Nanobody recognition of a pyridoxamine 5'-phosphate oxidase family protein

A surface that mixes charged and nonpolar side chains poses a chemical problem: a binder must cover the nonpolar groups while compensating any charges it strips of water. The site considered here, on a pyridoxamine 5'-phosphate oxidase family protein from Actinospicaceae, spreads such a mixture across helices, strands and loops. All structures and binding outcomes below are computed rather than measured.

Target sequence: MSTSDTKPLAEIAPAQAIDLLASREVGRLVYTRRALPAITPVNYAVREGAVWIWTASTSSLAQAVRGAVVAFEVDEIDREARDGWSVVVLGVAELVVAPYELEQARELGPDPWVSGRREHLVRIPLQVVTGRRIGAAVADPAAAPAAARPGRLGSAAWSGLSEPLAPAGP

Starting nanobody: QVQLVESGGGLVQPRGSLRLSCAASGFNIRYFAMSWYRQAPGKEREMVSTIRHNGSTTNYSDSVKGRFTISRDNAKNTVYLHMNSLKPEDTAVYYCNANEGYPIPWGQGTQVTVSS

Modelled complex:
Amino acid sequence: MSTSDTKPLAEIAPAQAIDLLASREVGRLVYTRRALPAITPVNYAVREGAVWIWTASTSSLAQAVRGAVVAFEVDEIDREARDGWSVVVLGVAELVVAPYELEQARELGPDPWVSGRREHLVRIPLQVVTGRRIGAAVADPAAAPAAARPGRLGSAAWSGLSEPLAPAGP
Amino acid sequence: QVQLVESGGGLVQPRGSLRLSCAASGFNIRYFAMSWYRQAPGKEREMVSTIRHNGSTTNYSDSVKGRFTISRDNAKNTVYLHMNSLKPEDTAVYYCNANEGYPIPWGQGTQVTVSS
Repeated sequence: MSTSDTKPLAEIAPAQAIDLLASREVGRLVYTRRALPAITPVNYAVREGAVWIWTASTSSLAQAVRGAVVAFEVDEIDREARDGWSVVVLGVAELVVAPYELEQARELGPDPWVSGRREHLVRIPLQVVTGRRIGAAVADPAAAPAAARPGRLGSAAWSGLSEPLAPAGP
Repeated sequence: QVQLVESGGGLVQPRGSLRLSCAASGFNIRYFAMSWYRQAPGKEREMVSTIRHNGSTTNYSDSVKGRFTISRDNAKNTVYLHMNSLKPEDTAVYYCNANEGYPIPWGQGTQVTVSS
């Protein structure tokens, strides 16, 4: 009866997966660097149909993701209950670098957890959103602490993730 | 089921006013910039107005600027278009949708007819 302790795996509809995606503040960006997969934890926000990530202008991450298909993953797994959920976004990443466009987009970026430079924004459109759930339904995502921030023009500075921990430049 | 339902259209006299509504269900508009579009017979669908997820910034096509106002109520999951000083050229089926990113099926639209 090796499967008697296992839990079902079910799909989450894309609209509900977006709610779950927006309920957290740190996720994992998956991209290609020098023809190899790379994964880095980043602070993010979900706004205007996209995932937004601050990065430094000199970041090798910014160079590697421009115009590339990337994946972005967020999950919440309860190890003890052996249940939880995961959400994956696939999209073509874009880099917002022009000062005028950055000023227009500043409120879309997350409040960062790690100190550093917030010079450019990475935008990942929610082109394909898939969600998976293990076991019992997760409580309402809106009840989890979310990093909701007021929609302010470009003056919020927080200590937080400001540059991915991905390998330094080539 | 993800759905957008437009309403509030009708027949109006020139220089008249209408208020369109776009009710979303099955997804939360708070994560999206939302836009109104229109399509006149034999023409391509064109963007009319756009509003950011939090209402902080609005944009309008030149043909409607100063006459139309877009607004949103995220708590009601609804977007609005107030149309003033209507002209026969504004006659079209009006649709709402999210801006680029997540694909959302078009609704049936709402007909606006301005008599000539």

Numbering is sequential along each chain and follows no antibody scheme. Initially, the binder's Tyr31 (CDR1) and Tyr102 (CDR3) lie against the target helix around Ile18, while its Arg52 and His53 (CDR2) engage target Glu48. Each variant is made from the best design so far, the incumbent.

1. Where Glu100 is mutated to Tyr in CDR3, predicted affinity climbs. The glutamate forms a salt bridge with target Arg123, whereas the tyrosine hydrogen-bonds to target Glu94 and Arg123 and packs against Arg123 and Pro125. A neutral phenol probably suits these strands because it can partner either charge while covering nonpolar surface. Contacts with target Leu108 and Val129 also appear, although CDR2 loses its bonds to target Gln104 and Glu107. This variant becomes the incumbent.

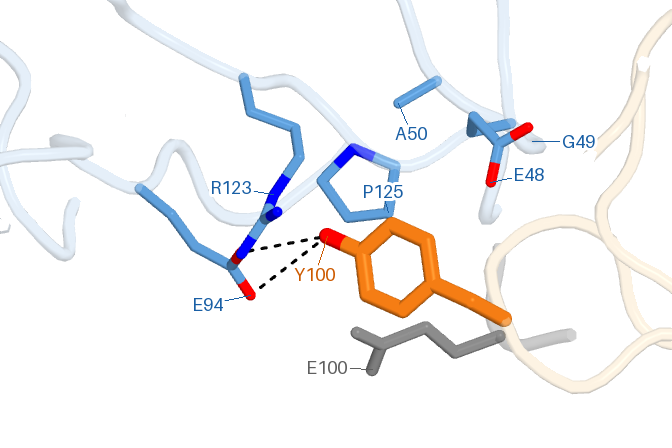
Glu100 to Tyr near target Glu94, Arg123 and Pro125, with the old side chain gray, the new one orange and target residues blue. Each close-up shows one of several predicted models, with close polar atoms joined by dashes; only those that persist from model to model count as bonds in the text.

2. The predicted effect of Phe32 to Ser with Tyr100 to Phe is reduced target engagement. In CDR1, Ser32 gives up packing on target Gly49 and only grazes Glu48. The pose shifts, placing Phe100 against target Ala15 and Ile18 and stripping binder Tyr31 of several interactions. Losing the hydroxyl may release position 100 from the strands, but either mutation could be responsible.

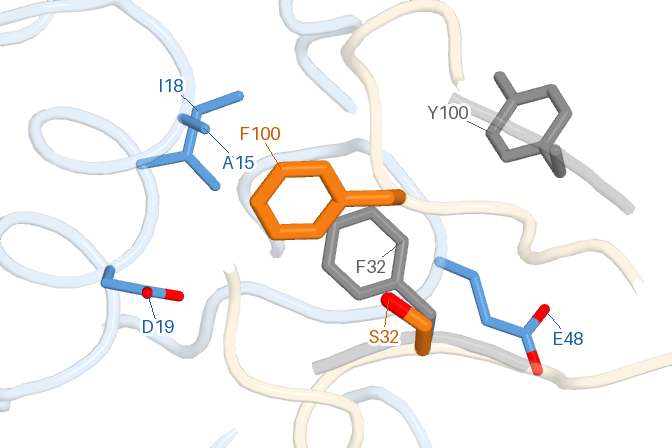
Phe32 to Ser and Tyr100 to Phe near target Ala15, Ile18, Asp19 and Glu48, with the old binder superposed on the new pose.

3. For Gly26 to Arg with Asn99 to Gly, the predicted outcome is a gain of affinity. Position 26 in CDR1 only brushes target Ala15 before and after, and position 99 in CDR3 has no steady contact, so local contacts do not explain the gain. The effect may be indirect, since binder Arg52 recovers its bonds to target Gln104 and Glu107, although binder His53 leaves target Leu108. Both mutations are carried forward.

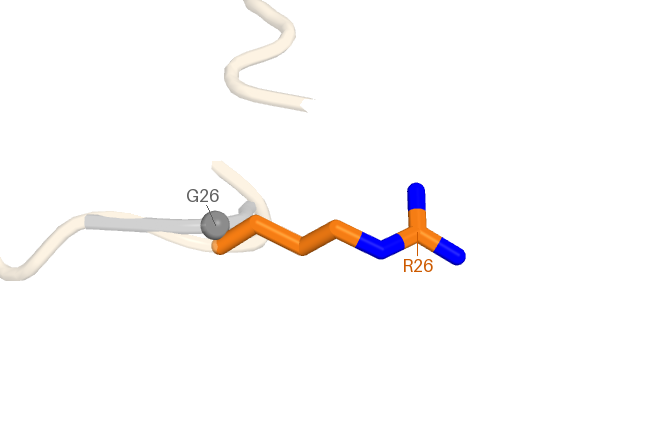
Gly26 to Arg, with the old binder superposed on the new pose and no target residue near enough to draw.

4. With Ser56 to Tyr and Tyr100 to Trp, the binder is expected to bind far less avidly. Position 56 in CDR2 loses its marginal contact with target Glu107. Trp100 packs against target Ala50, Arg123 and Pro125 but lacks the tyrosine's hydrogen bonds, and binder Arg52 loses its hold on target Gln104 and Glu107. A larger ring seems not to compensate for these polar losses, though neither mutation is isolated.

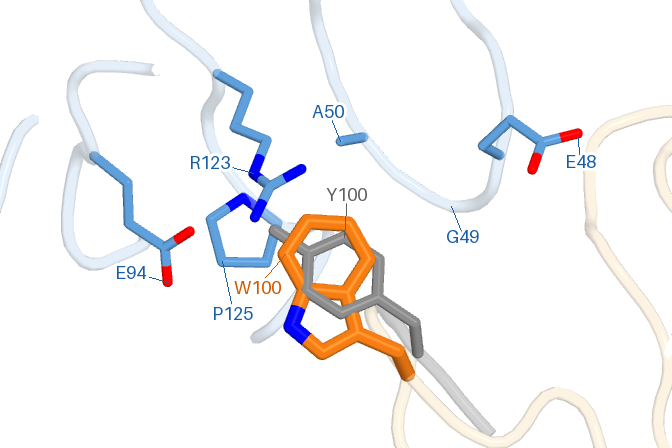
Tyr100 to Trp near target Ala50, Glu94, Arg123 and Pro125.

5. The Tyr102 to Phe variant shows essentially unchanged predicted binding. Either ring rests on target Pro14 and Ile18, suggesting that this nonpolar patch has little use for the hydroxyl. The incumbent keeps Tyr102.

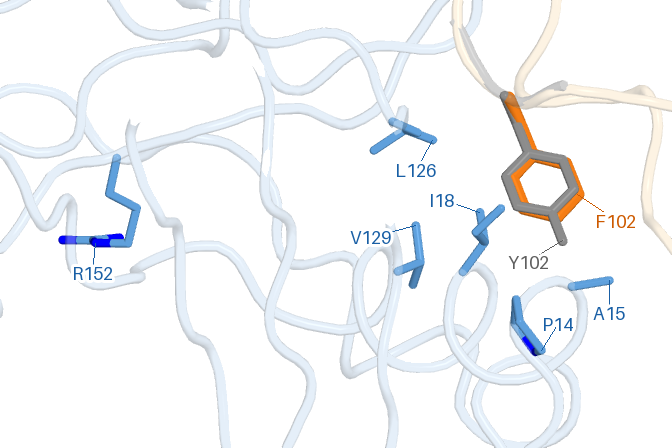
Tyr102 to Phe near target Pro14, Ile18 and Val129.

6. Where Arg52 to Leu accompanies Tyr102 to Gln, predicted affinity falls steeply. Leucine cannot reproduce the arginine's salt bridges with target Glu48 and Glu107, and glutamine replaces the ring on target Pro14 and Ile18 with a polar amide. Either loss could matter, but the variant has no reliable pose from which to read new contacts.

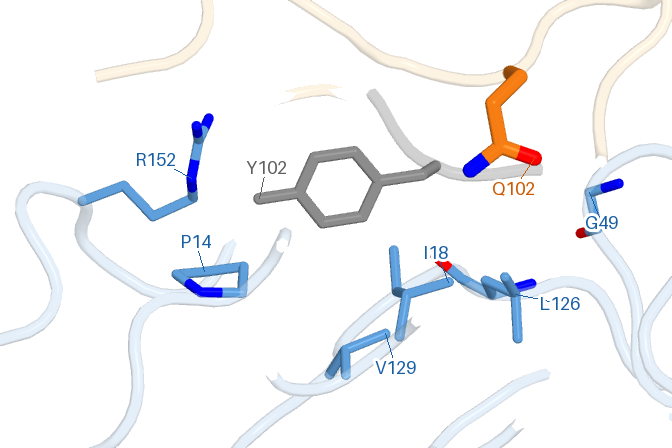
Tyr102 to Gln near target Pro14 and Ile18, with the variant superposed on the earlier pose.

7. The modelled effect of His53 to Arg is greatly reduced engagement. The histidine packs against target Glu48 and hydrogen-bonds to it through both backbone and side chain, whereas the arginine variant cannot be placed with confidence. Although acids lie nearby, a long cation may fit poorly here or be repelled by target Arg47.

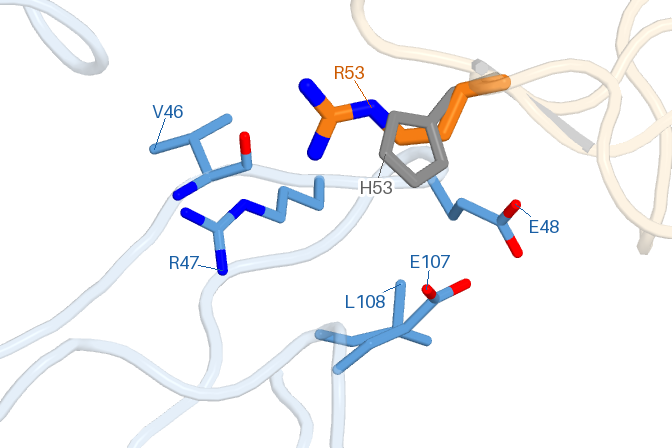
His53 to Arg near target Arg47, Glu48 and Glu107, with the variant superposed on the earlier pose.

8. For Tyr100 to Leu, the predicted outcome is a large loss of affinity. Leucine still touches target Arg123, but loses the Pro125 packing and the hydrogen bonds to Glu94 and Arg123. This single mutation suggests that hydrophobicity alone cannot replace the reach and polar tip of tyrosine.

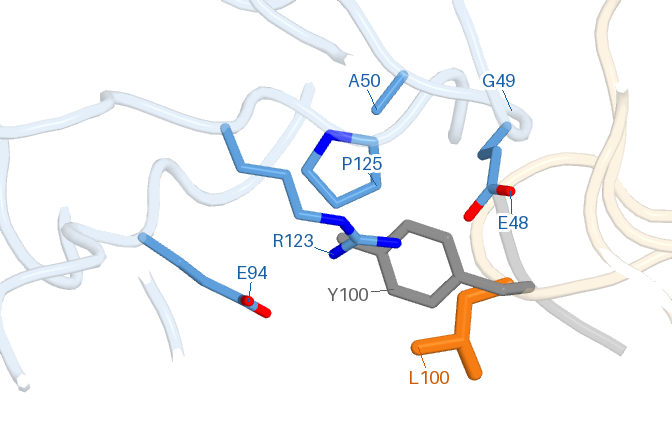
Tyr100 to Leu near target Glu94, Arg123 and Pro125.

9. With Arg26 to Gly and Tyr100 to Glu, the binder is predicted to bind much less avidly. Position 26 still only skims target Ala15, while Glu100 trades the tyrosine's interactions for a salt bridge to target Arg123. The pose shifts, and binder Asn54 gains a hydrogen bond to target Glu107. Variant 1 points to position 100 as a likely cause, perhaps because a carboxylate is unfavorable near target Glu94.

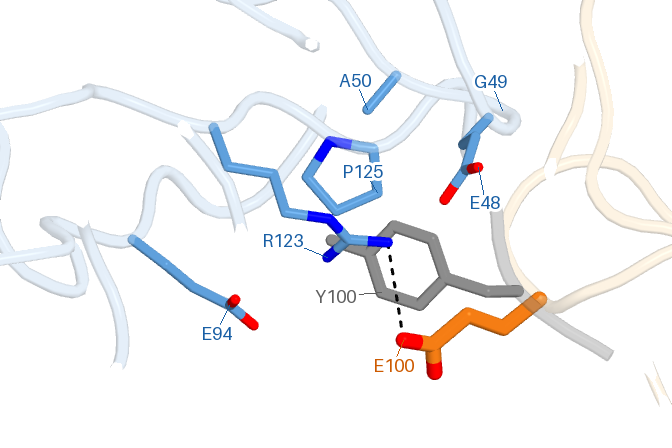
Tyr100 to Glu near target Glu94, Arg123 and Pro125.

10. The Arg52 to Asn variant shows poorer predicted binding. Arginine bridges target Glu48 and Glu107 and hydrogen-bonds to the Gln104 backbone, whereas asparagine scarcely reaches Glu48. In the shifted pose, the backbone of binder Ala33 bonds to target Glu48, apparently without making up for the lost length and charge.

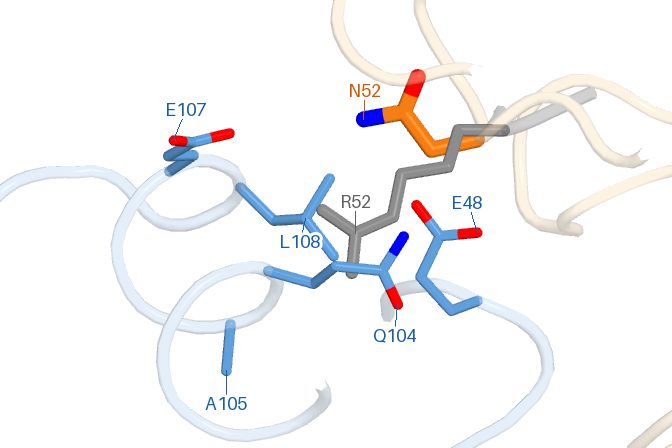
Arg52 to Asn near target Glu48, Gln104 and Glu107.

11. Where Asn28 to Thr and Tyr102 to Val are made together, computed affinity drops sharply. Asn28 in CDR1 has only a glancing contact with target Asp19, while Tyr102 covers target Pro14 and Ile18. Valine may be too short for that patch, but no dependable pose emerges, and the mutations cannot be separated.

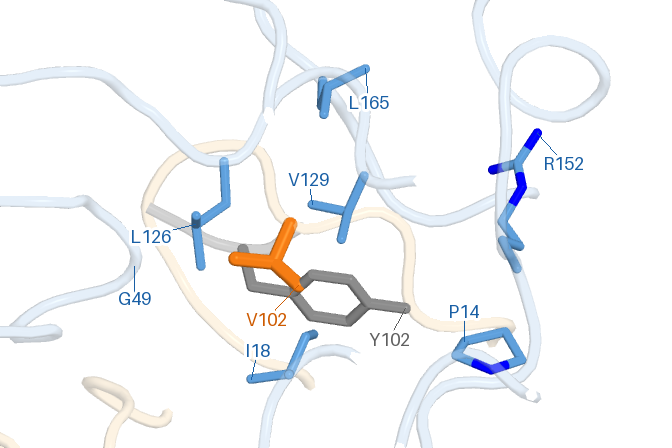
Tyr102 to Val near target Pro14, Ile18 and Val129.

12. The predicted effect of Gly101 to Leu is far weaker engagement. This CDR3 glycine lightly touches target Gly49, Pro125, Leu126 and Gln127, and the variant has no convincing pose. There may be no room for leucine, or the loop may need a backbone conformation that favors glycine.

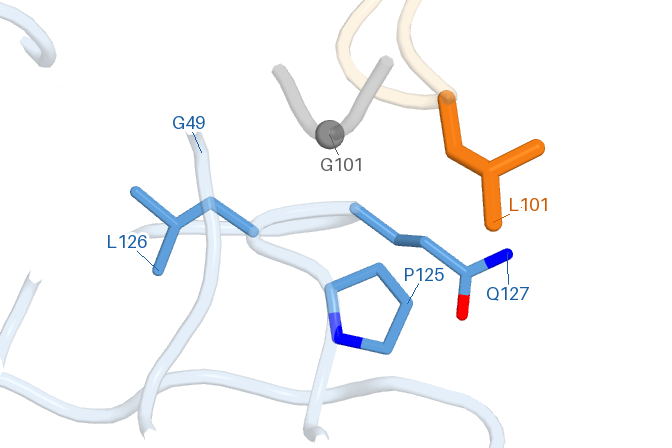
Gly101 to Leu near target Gly49, Pro125, Leu126 and Gln127.

13. For Tyr31 to Lys with Tyr100 to Ser, the predicted outcome is a severe loss of affinity. Tyr31 packs against target Ile18, Asp19, Ala22 and Val46, hydrogen-bonds to Asp19, and pairs its backbone with those of Glu48 and Gly49. Removing both rings plausibly weakens the hold on helix and strands together, though the variant's placement is uncertain and each mutation's share unknown.

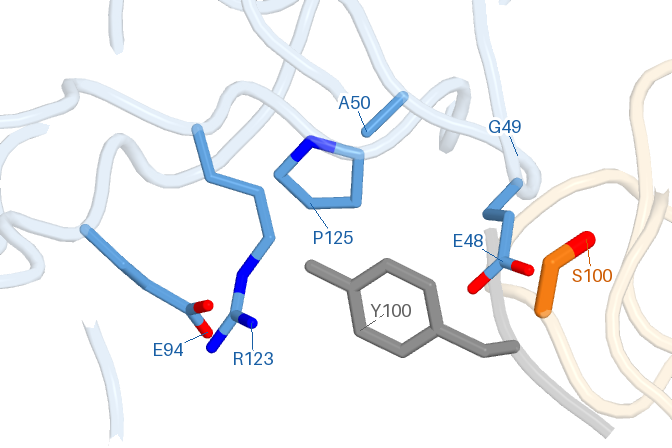
Tyr100 to Ser near target Glu94, Arg123 and Pro125, with the variant superposed on the earlier pose.

14. With Pro105 to Gln, the binder is expected to bind far less avidly. This CDR3 proline makes no persistent target contact and the variant has no reliable pose, so contacts offer no explanation. Proline may restrain the loop that presents binder Tyr100 and Tyr102.

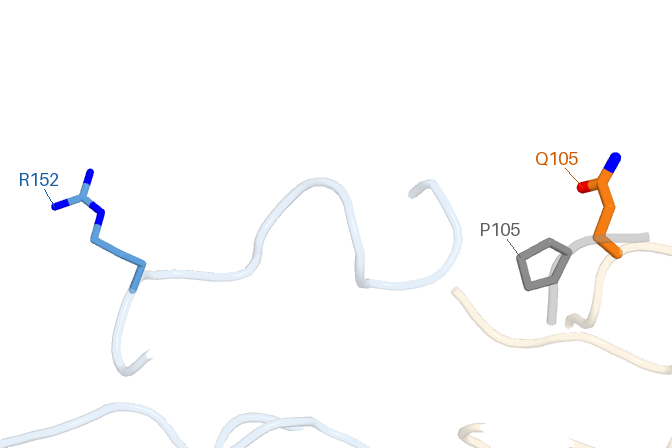
Pro105 to Gln near target Arg152.

15. The variant combining Phe27 to Val and His53 to Tyr shows better predicted binding. In CDR1, Val27 packs against target Ala15, which the phenylalanine only grazes. Tyr53 loses the histidine's side-chain hydrogen bond to target Glu48, keeps the backbone one, and extends its packing to target Arg47 and Leu108. Improved packing at either position could explain the gain, and both mutations are retained.

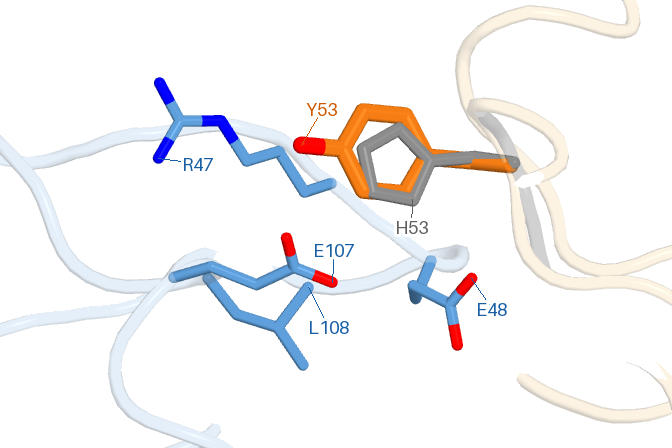
His53 to Tyr near target Arg47, Glu48 and Leu108.

Variant 15 is the best design overall, with far better predicted binding than the start. It carries Gly26 to Arg, Phe27 to Val, His53 to Tyr, Asn99 to Gly and Glu100 to Tyr.

Final sequence: QVQLVESGGGLVQPRGSLRLSCAASRVNIRYFAMSWYRQAPGKEREMVSTIRYNGSTTNYSDSVKGRFTISRDNAKNTVYLHMNSLKPEDTAVYYCNAGYGYPIPWGQGTQVTVSS

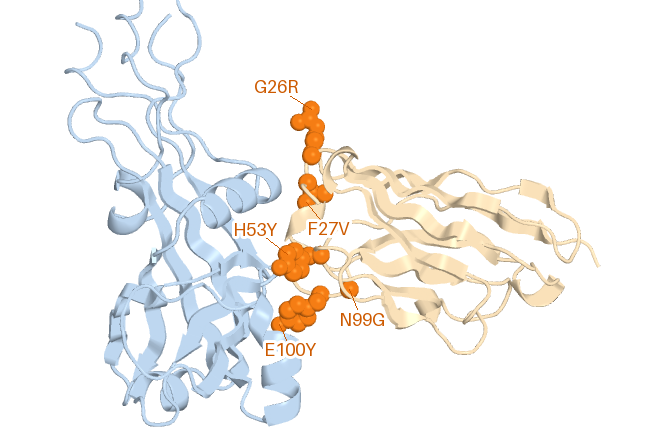
The final complex, with the target pale blue, the binder pale orange and side chains that differ from the start as orange spheres.

The predictions favor a binder that combines aromatic packing with a well-placed charge. Binder position 100 is best served by tyrosine, whose ring and hydroxyl match target Glu94, Arg123 and Pro125, and position 52 by arginine, which spans target Glu48 and Glu107. Binder Tyr31 and either tyrosine or phenylalanine at 102 cover the helix around target Ile18. Binder position 53 accommodates histidine or tyrosine, although Tyr53 is supported only together with Val27, as Arg26 is with Gly99. The predictions argue against arginine at 53, a short neutral residue at 52, and leucine or glutamate at 100. They also favor keeping binder Gly101 and Pro105, however little these touch the target.